The target is the sulfur carrier subunit of molybdopterin synthase from an unclassified Flavihumibacter, a small protein that delivers sulfur during molybdenum cofactor synthesis. Its site is mostly strand and loop, approached here by a 125-residue nanobody.

Target sequence: MNEQELQIQVFGQLTEVIGKTNINLPYTGTTGQFKTALLQAYPALANNRFVIAVDKQVLQEDGVILPGAKIALLPPFSGG

Starting nanobody: QVQLQESGGGLVQAGGSLRLSCAASGRTSSISTSGWFRKAPGKEREFVAAIRWSEGSLYYADSVKGRFAFSRDNAKNTVYLQMNSLKPEDTAVYYCVAVGIPDGTGGIPSYGTYWGQGTQVTVSS

Here is the predicted structure of the unmutated complex.
């Protein structure tokens, strides 16, 4: 009930795919757990390329996510 | 380039205490986050506790808050997890974790996530 949540900001054309600029997911602490939960909640993302940033750094394959982390979903060419 | 060695696991009765240690070696000056995760049989790995070194901020999972305490000894490059009021559901392999960050200017390449080998904690009823 009082579970931690991750707050995720969505950028660029991904906002059209998801239909929102901000989304929430239950807390997950690893890259694999996060990607699984994300794609389960928003299956349309499976057909789109995107980058996950955590605290302004690209999330690594074996990375970790701390509670309260700032998460962004970015199109692959968003750095410009 | 960071190596982590856990110790302090074992068998303990419910209500008891254990202190886990995680000694870091290698290029430890680039570590931005240190912490603990655990994996119980049939469950996914779950966050337990961490410190973000830049702010000194401590984070705990709700399931352990008030019972577990994270601490550190910077002189020994060691972090600890004091586990009090242990419950059978705390039974798991506990992993130390460290995160290095890129310095953005081409510094020492220690960026990445490093995991220890794990130490078993078993809490009997």
């Amino acid at each position: 009930m009082n579970e931690q949540e991750l707050q995720i900001q969505v950028f660029g054309q991904l906002t059209e795919v998801i239909g929102k600029t901000n989304i929430n997911l239950p807390y997950t602490g690893t890259t694999g757990q996060f990607k699984t939960a994300l794609l389960q909640a928003y299956p349309a993302l499976a057909n789109n390329r995107f980058v996950i940033a955590v605290d302004k750094q690209v999330l690594q394959e074996d990375g970790v996510i701390l509670p309260g982390a700032k998460i962004a979903l970015l199109p692959p060419f968003s750095g410009g | 380039q960071v190596q982590l060695q856990e110790s302090g696991g074992g068998l303990v009765q419910a209500g008891g205490s254990l202190r886990l240690s995680c000694a870091a070696s290698g290029r430890t000056s680039s570590i931005s986050t240190s912490g603990w995760f655990r994996k119980a049989p049939g469950k996914e790995r779950e966050f337990v506790a961490a410190i973000r070194w830049s702010e000194g901020s401590l984070y705990y999972a709700d399931s352990v808050k008030g019972r577990f305490a994270f601490s550190r000894d910077n002189a020994k490059n060691t972090v600890y997890l004091q586990m009090n009021s242990l419950k059978p559901e705390d039974t798991a392999v506990y992993y130390c974790v460290a995160v290095g960050i890129p310095d953005g200017t081409g510094g020492i390449p220690s960026y990445g996530t490093y995991w220890g080998q794990g130490t078993q904690v078993t809490v009997s009823s």

Numbering runs sequentially along each chain, without an antibody scheme. At the start, the binder's framework rests against target Val64, Leu66 and Pro67, its CDR2 residue Arg52 forms a salt bridge with target Asp55, and its CDR3 residue Ile101 leans on target Gln57.

Every structure and binding outcome here is a prediction, with no experimental measurement behind it. Each variant is compared with the baseline, the best design so far. Mutations are always in the binder.

## Variant 1

Problem: What does p.Val99Phe/p.Thr113Phe do to the binder's affinity for the target?

Solution: It lowers the predicted affinity. Both CDR3 residues originally graze target Val64, with Thr113 also near Gln60, Asp62 and Gly63. The rings may be too bulky here, but the variant cannot be placed reliably, so its contacts offer no explanation.

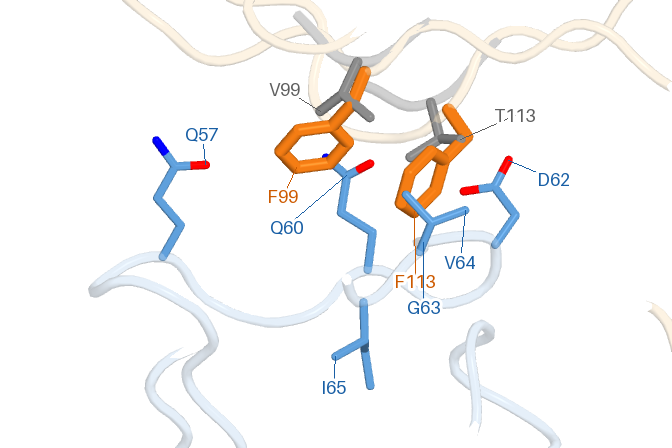
Mutations p.Val99Phe/p.Thr113Phe, laid onto the earlier pose near target Gly63 and Val64, with old side chains gray, new ones orange and target residues blue. These views use one predicted model apiece and draw its polar contacts as dashes; a bond that most other predictions lack is treated as absent in the text.

## Variant 2

Problem: Is the p.Ile101Gly/p.Pro102Ser/p.Gly112Tyr variant a poorer binder than the baseline?

Solution: No, it is predicted to bind far better and becomes the baseline. In CDR3, position 101 trades side-chain packing for a backbone hydrogen bond to target Gln57, Ser102 loses proline's faint contact, and Tyr112 brushes target Glu61. The pose shifts: binder Phe37 and Val99 reach target Leu66, and binder Pro109 pairs backbones with target Val58. Added flexibility may let the loop settle, though no single mutation can be credited.

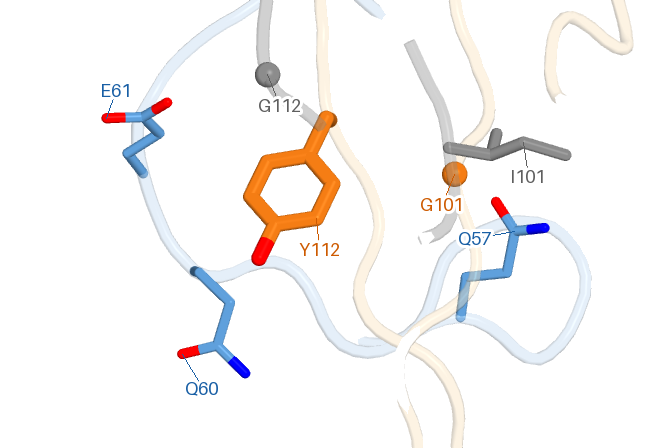
Mutations p.Ile101Gly/p.Gly112Tyr with target Gln57, Gln60 and Glu61.

## Variant 3

Problem: How would binding shift if the binder took on p.Pro109Tyr/p.Ser110Gln?

Solution: It would likely weaken sharply. Tyr109 extends the backbone pairing to target Lys56 but gives up proline's packing against Gln57. Gln110 only grazes target Gln60, where serine both nestled and hydrogen-bonded. Binder Tyr111 also loses target Val54, suggesting a poorer fit along the strand.

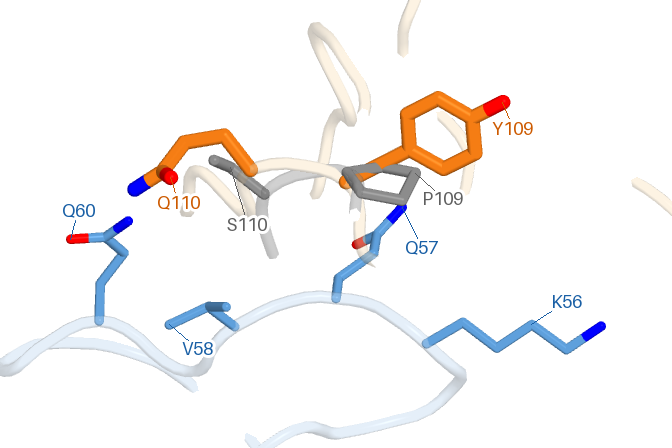
Mutations p.Pro109Tyr/p.Ser110Gln with target Lys56, Gln57, Val58 and Gln60.

## Variant 4

Problem: Would p.Arg52Phe/p.Pro109Glu/p.Ser110Leu disrupt binding?

Solution: Yes, predicted binding is severely disrupted. Phenylalanine cannot reproduce arginine's salt bridge to target Asp55, leucine lacks serine's hydroxyl for target Gln60, and glutamate removes the proline ring beside target Gln57. No dependable pose emerges, so these explanations rest on chemistry alone.

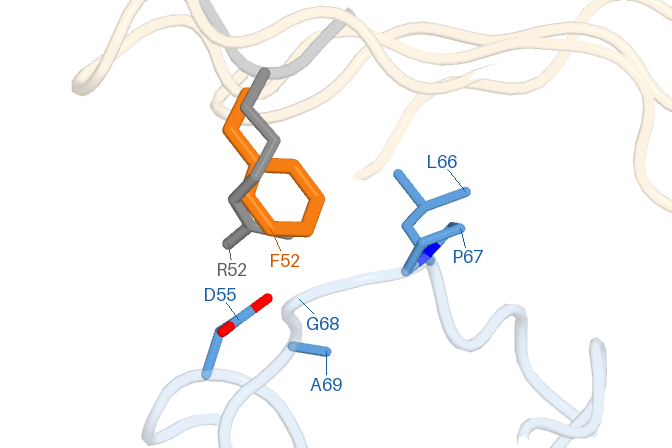
Mutation p.Arg52Phe with target Asp55 and the Leu66 to Ala69 loop.

## Variant 5

Problem: What does p.Gly101Tyr/p.Tyr111Ile do to affinity?

Solution: It greatly lowers the modelled affinity. Tyr101 packs and hydrogen-bonds with target Gln57, but Ile111 retains only Gln57 from a broad footprint. The original tyrosine also covers target Val54 and Leu59 and bonds to the backbones of Val58 and Val64. A short, branched side chain probably cannot span that surface.

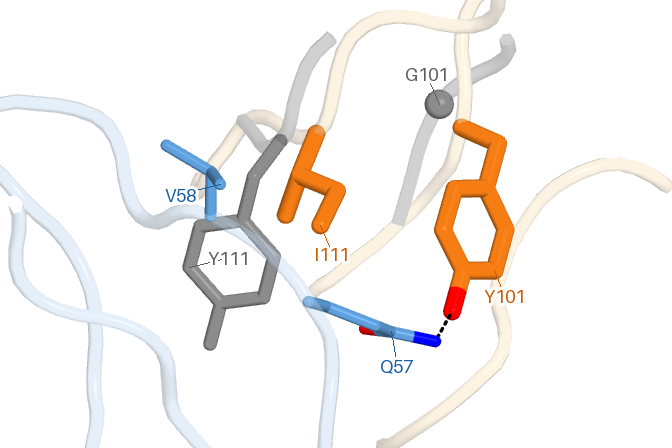
Mutations p.Gly101Tyr/p.Tyr111Ile by target Gln57 and Val58, with the old binder laid onto the new pose.

## Variant 6

Problem: Is the p.Pro109Glu/p.Ser110Trp/p.Thr113Ser variant a poorer binder than the baseline?

Solution: Yes, far poorer in the prediction. Glu109 loses the backbone pairing with target Val58. Trp110 lies across target Val58 and Gln60 without serine's hydrogen bond, and Ser113, lacking threonine's methyl, stops packing against target Val64. The pose moves, and a new salt bridge from binder Arg45 to target Asp62 apparently cannot compensate.

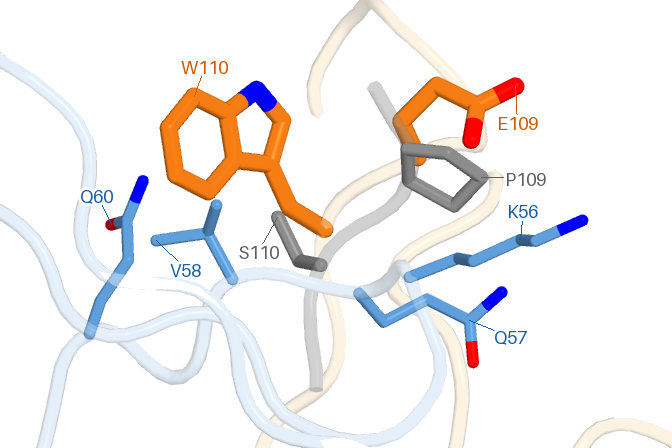
Mutations p.Pro109Glu/p.Ser110Trp with target Gln57, Val58 and Gln60.

## Variant 7

Problem: How would binding shift with p.Val97Phe/p.Gly100Glu/p.Pro109Phe?

Solution: It would probably weaken. At the base of CDR3, Phe97 meets target Val64, whereas valine met Leu66. Glu100 finds no lasting partner, and Phe109 keeps the backbone pairing but loses target Gln57. Binder Phe37 and Val99 also leave target Leu66, which may loosen the hydrophobic fit.

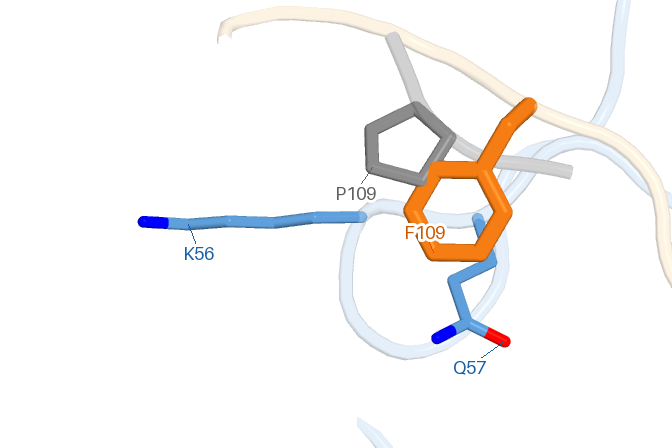
Mutation p.Pro109Phe with target Lys56 and Gln57.

## Variant 8

Problem: Would p.Val99Ile/p.Gly101Arg/p.Ile108Thr disrupt binding?

Solution: Yes, binding is expected to suffer. Ile99 contacts target Val64 instead of Leu66, Arg101 loses glycine's bond to target Gln57, and the smaller, more polar Thr108 lets go of target Val58. Binder Pro109 also loses its backbone pairing, so CDR3 seems less well seated.

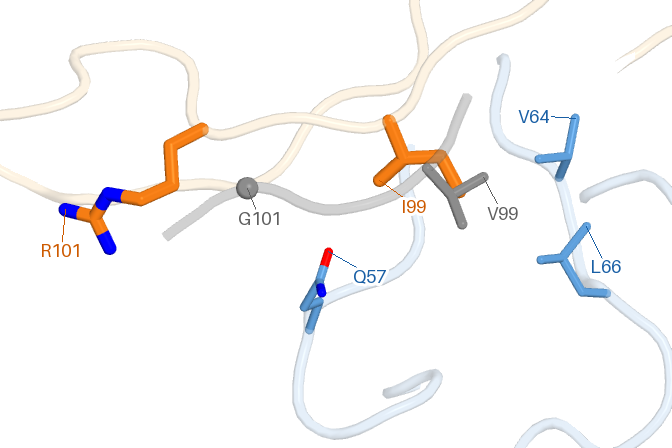
Mutations p.Val99Ile/p.Gly101Arg with target Gln57, Val64 and Leu66.

## Variant 9

Problem: What does p.Gly100Ile/p.Gly101Asp do to affinity?

Solution: It lowers the computed affinity steeply. Asp101 still hydrogen-bonds to target Gln57, while Ile100 makes no lasting contact. Binder Phe37, Phe47 and Val99 all lose target Leu66. Replacing both glycines with larger residues may restrict the loop shape that permits this packing.

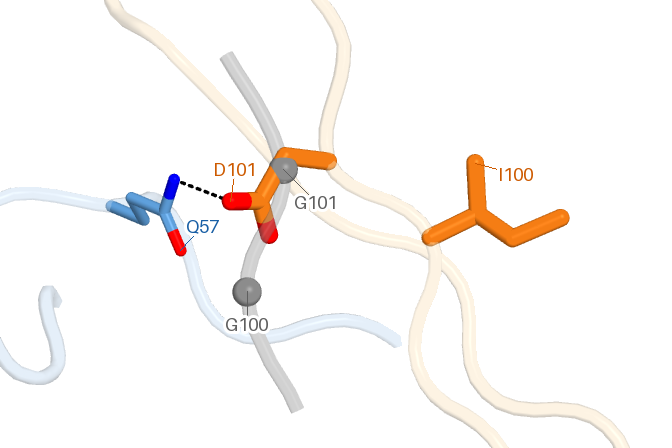
Mutations p.Gly100Ile/p.Gly101Asp with target Gln57.

## Variant 10

Problem: Is the p.Pro109Leu/p.Ser110Ala/p.Tyr111Ser variant a poorer binder than the baseline?

Solution: Yes, it is predicted to be poorer. Leu109 merely skims the target strand, and Ala110 loses target Gln60. Ser111 hydrogen-bonds to target Gln57 and keeps the backbone pairing with Val58, but leaves Val54 and Leu59. Polar contacts seem insufficient to replace the ring's coverage.

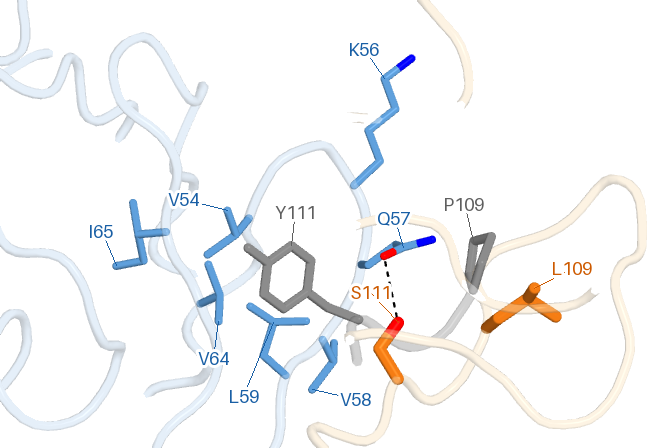
Mutations p.Pro109Leu/p.Tyr111Ser with target Val54, Gln57, Val58 and Leu59.

## Variant 11

Problem: How would binding shift with p.Thr33Pro/p.Gly100Ala?

Solution: It would probably strengthen, and this variant becomes the baseline. Pro33 in CDR1 gives up threonine's contact with target Leu66, while Ala100, like glycine, only brushes target Gln57. Binder Ala50 replaces Phe47 against Leu66, Tyr112 settles on target Gln60, and Arg45 bonds through its backbone to target Gln33. Binder Gly101 loses its hydrogen bond. Both mutations restrict backbone motion, so the benefit may come indirectly from steadier loops.

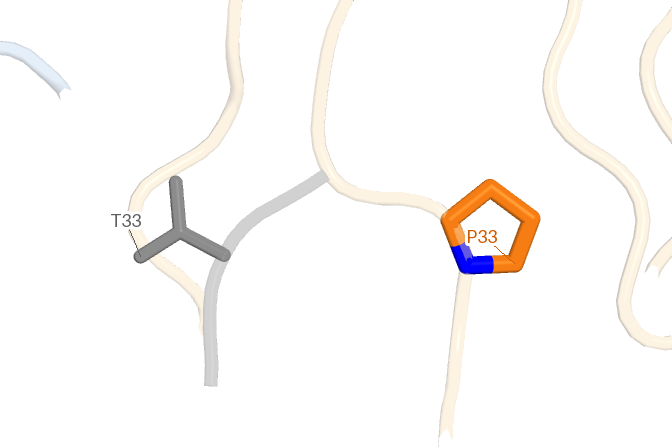
Mutation p.Thr33Pro, with the old binder laid onto the new pose and no target residue close enough to draw.

## Variant 12

Problem: Would p.Tyr111Phe/p.Tyr112Arg disrupt binding?

Solution: Yes, modelled binding weakens. Phe111 preserves the ring's packing but has no hydroxyl to bond with the target Val64 backbone. Arg112 exchanges packing against target Gln60 for a salt bridge with Glu61, which apparently does not repay the losses.

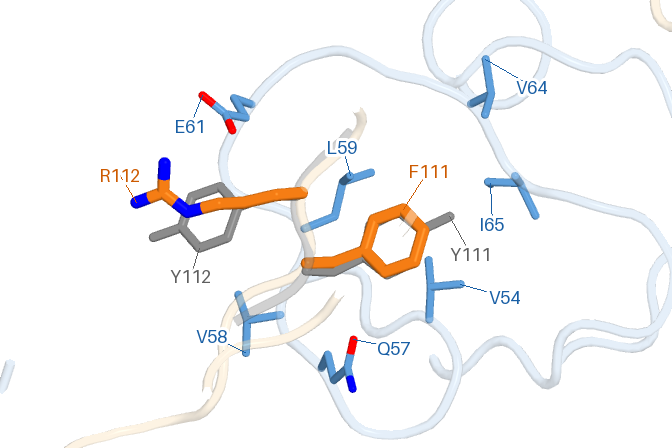
Mutations p.Tyr111Phe/p.Tyr112Arg with target Val54, Leu59, Glu61 and Val64.

## Variant 13

Problem: What does p.Trp53Phe/p.Gly101Phe/p.Ser110Val do to affinity?

Solution: It lowers the predicted affinity. Position 53 in CDR2 stays off the target, and Phe101 gains packing against target Gln57. Val110 still touches target Gln60 but cannot hydrogen-bond to it, and binder Tyr112 loses it too. The weaker hold on Gln60 is a plausible cause.

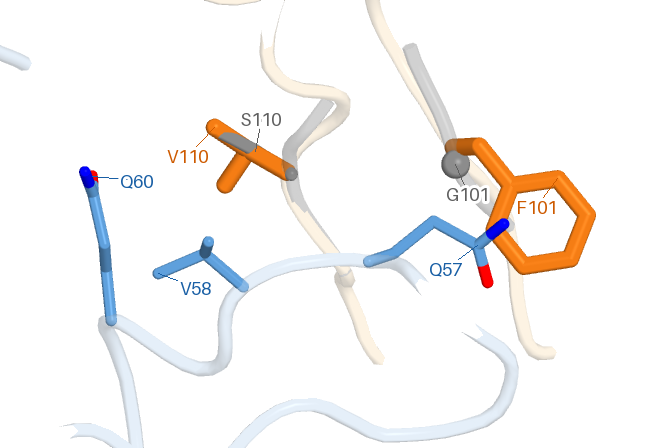
Mutations p.Gly101Phe/p.Ser110Val with target Gln57, Val58 and Gln60.

## Variant 14

Problem: Is the p.Arg52Glu/p.Ala100Pro/p.Tyr112Phe variant a poorer binder than the baseline?

Solution: Yes, it is expected to be much poorer. Glu52 loses arginine's links to target Asp55 and Gly68, and its negative charge probably repels the aspartate. Pro100 presses against target Gln57, but Phe112 leaves target Gln60 and binder Ile108 leaves target Val58.

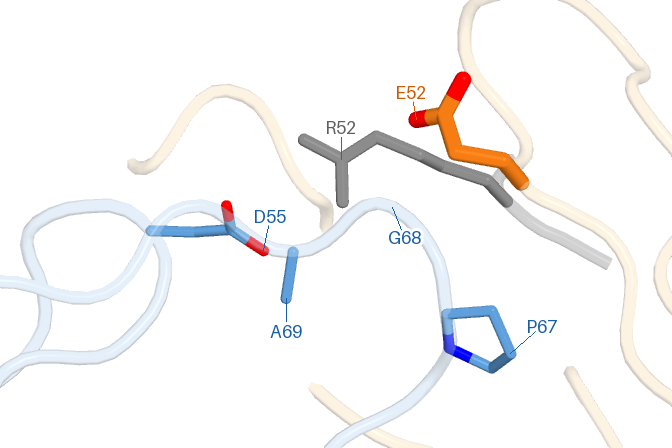
Mutation p.Arg52Glu with target Asp55, Pro67 and Gly68.

## Variant 15

Problem: How would binding shift with p.Arg52Ser/p.Tyr112Leu?

Solution: It would likely weaken. Short, neutral Ser52 only grazes target Pro67 and Gly68, forfeiting the salt bridge, and Leu112 loses target Gln60. Binder Ala50, Pro109 and Ser110 also lose packing. Even without a repelling charge, removing the arginine appears costly, though Leu112 may contribute.

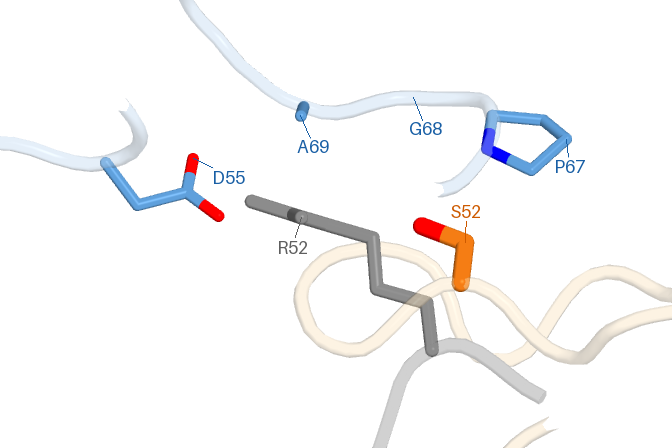
Mutation p.Arg52Ser with target Asp55, Pro67 and Gly68.

## Variant 16

Problem: Would p.Arg52Phe/p.Tyr111Phe disrupt binding?

Solution: Yes, severely, according to the prediction. Both phenylalanines retain their predecessors' packing, yet the salt bridge to target Asp55 and the hydrogen bonds to the target Gly68 and Val64 backbones vanish. This suggests that the polar tips matter beyond simply filling space.

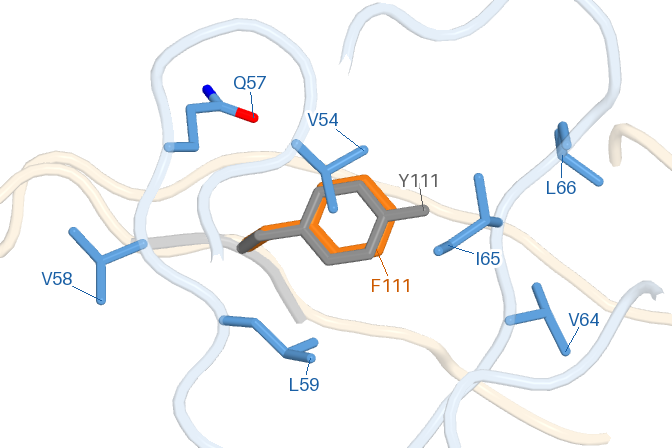
Mutation p.Tyr111Phe with target Val54, Gln57, Leu59 and Val64.

## Variant 17

Problem: What does p.Leu58Ile/p.Pro109Asp/p.Ser110Val do to affinity?

Solution: It lowers the computed affinity markedly. Binder position 58 in CDR2 remains off the target, and Asp109 keeps proline's contacts. Val110 again lacks the hydrogen bond to target Gln60, and binder Tyr112 loses its packing there. These changes only partly explain so large a drop; losing proline's rigidity may add to it.

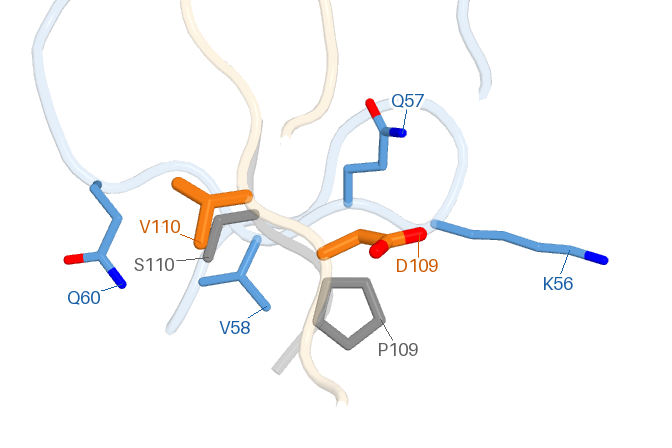
Mutations p.Pro109Asp/p.Ser110Val with target Gln57, Val58 and Gln60.

## Variant 18

Problem: Is the p.Ser34Met/p.Tyr111Phe variant a poorer binder than the baseline?

Solution: Yes, far poorer as modelled. Met34 in CDR1, like serine, just brushes target Leu66. Phe111 now keeps only target Gln57, losing Val54, Leu59 and its backbone partners, although binder Pro33 and Phe47 gain Leu66. Since Phe111 stays seated in variants 12 and 16, the larger methionine may help displace it.

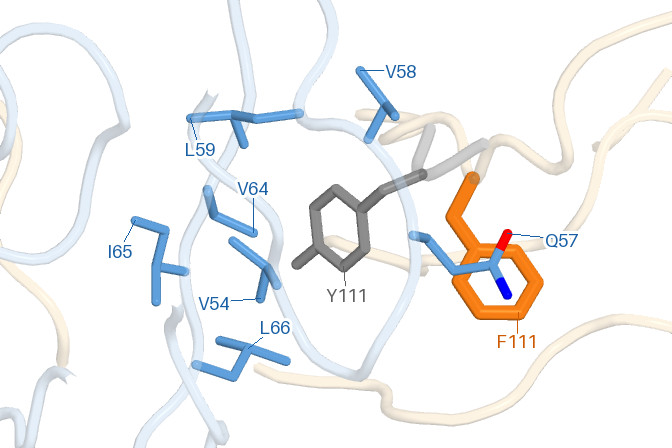
Mutation p.Tyr111Phe with target Val54, Gln57, Val58, Leu59 and Val64.

## The resulting design

The best design is variant 11, carrying p.Thr33Pro/p.Gly100Ala/p.Ile101Gly/p.Pro102Ser/p.Gly112Tyr. It is predicted to bind far better than the starting nanobody, with a confidently modelled interface.

Final sequence: QVQLQESGGGLVQAGGSLRLSCAASGRTSSISPSGWFRKAPGKEREFVAAIRWSEGSLYYADSVKGRFAFSRDNAKNTVYLQMNSLKPEDTAVYYCVAVAGSDGTGGIPSYYTYWGQGTQVTVSS

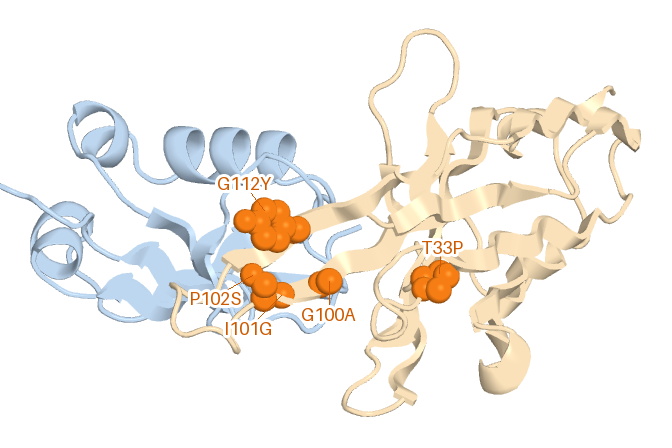
The whole final complex, with the target pale blue, the binder pale orange and side chains that differ from the start as orange spheres.

## What this target wants

The predictions favor a CDR3 that pairs its backbone with target Val58. Along this stretch, they favor hydrophobic Ile108 against Val58, rigid Pro109 against Gln57, and small, hydrogen-bonding Ser110 at Gln60, supported by Tyr112. Binder Tyr111 supplies a ring for target Val54 and Leu59 and a hydroxyl for the Val64 backbone, which binder Thr113 also engages.

Elsewhere, they favor long, positive Arg52 facing target Asp55 and Gly68. Binder Phe37, Ala50, Val99 and Trp115 provide nonpolar cover for target Val64 and Leu66, while binder Phe47 and Tyr59 flank target Pro67.

The predictions disfavor bulky residues at binder positions 99 to 101, loss of the charge at 52 or the hydroxyls at 110 and 111, and replacement of Pro109. Because every variant combines mutations, these preferences are inferred from recurring patterns. Overall, the modelled gains accompany changes that seem to help the loops settle, while a new contact seldom makes up for losing an established one.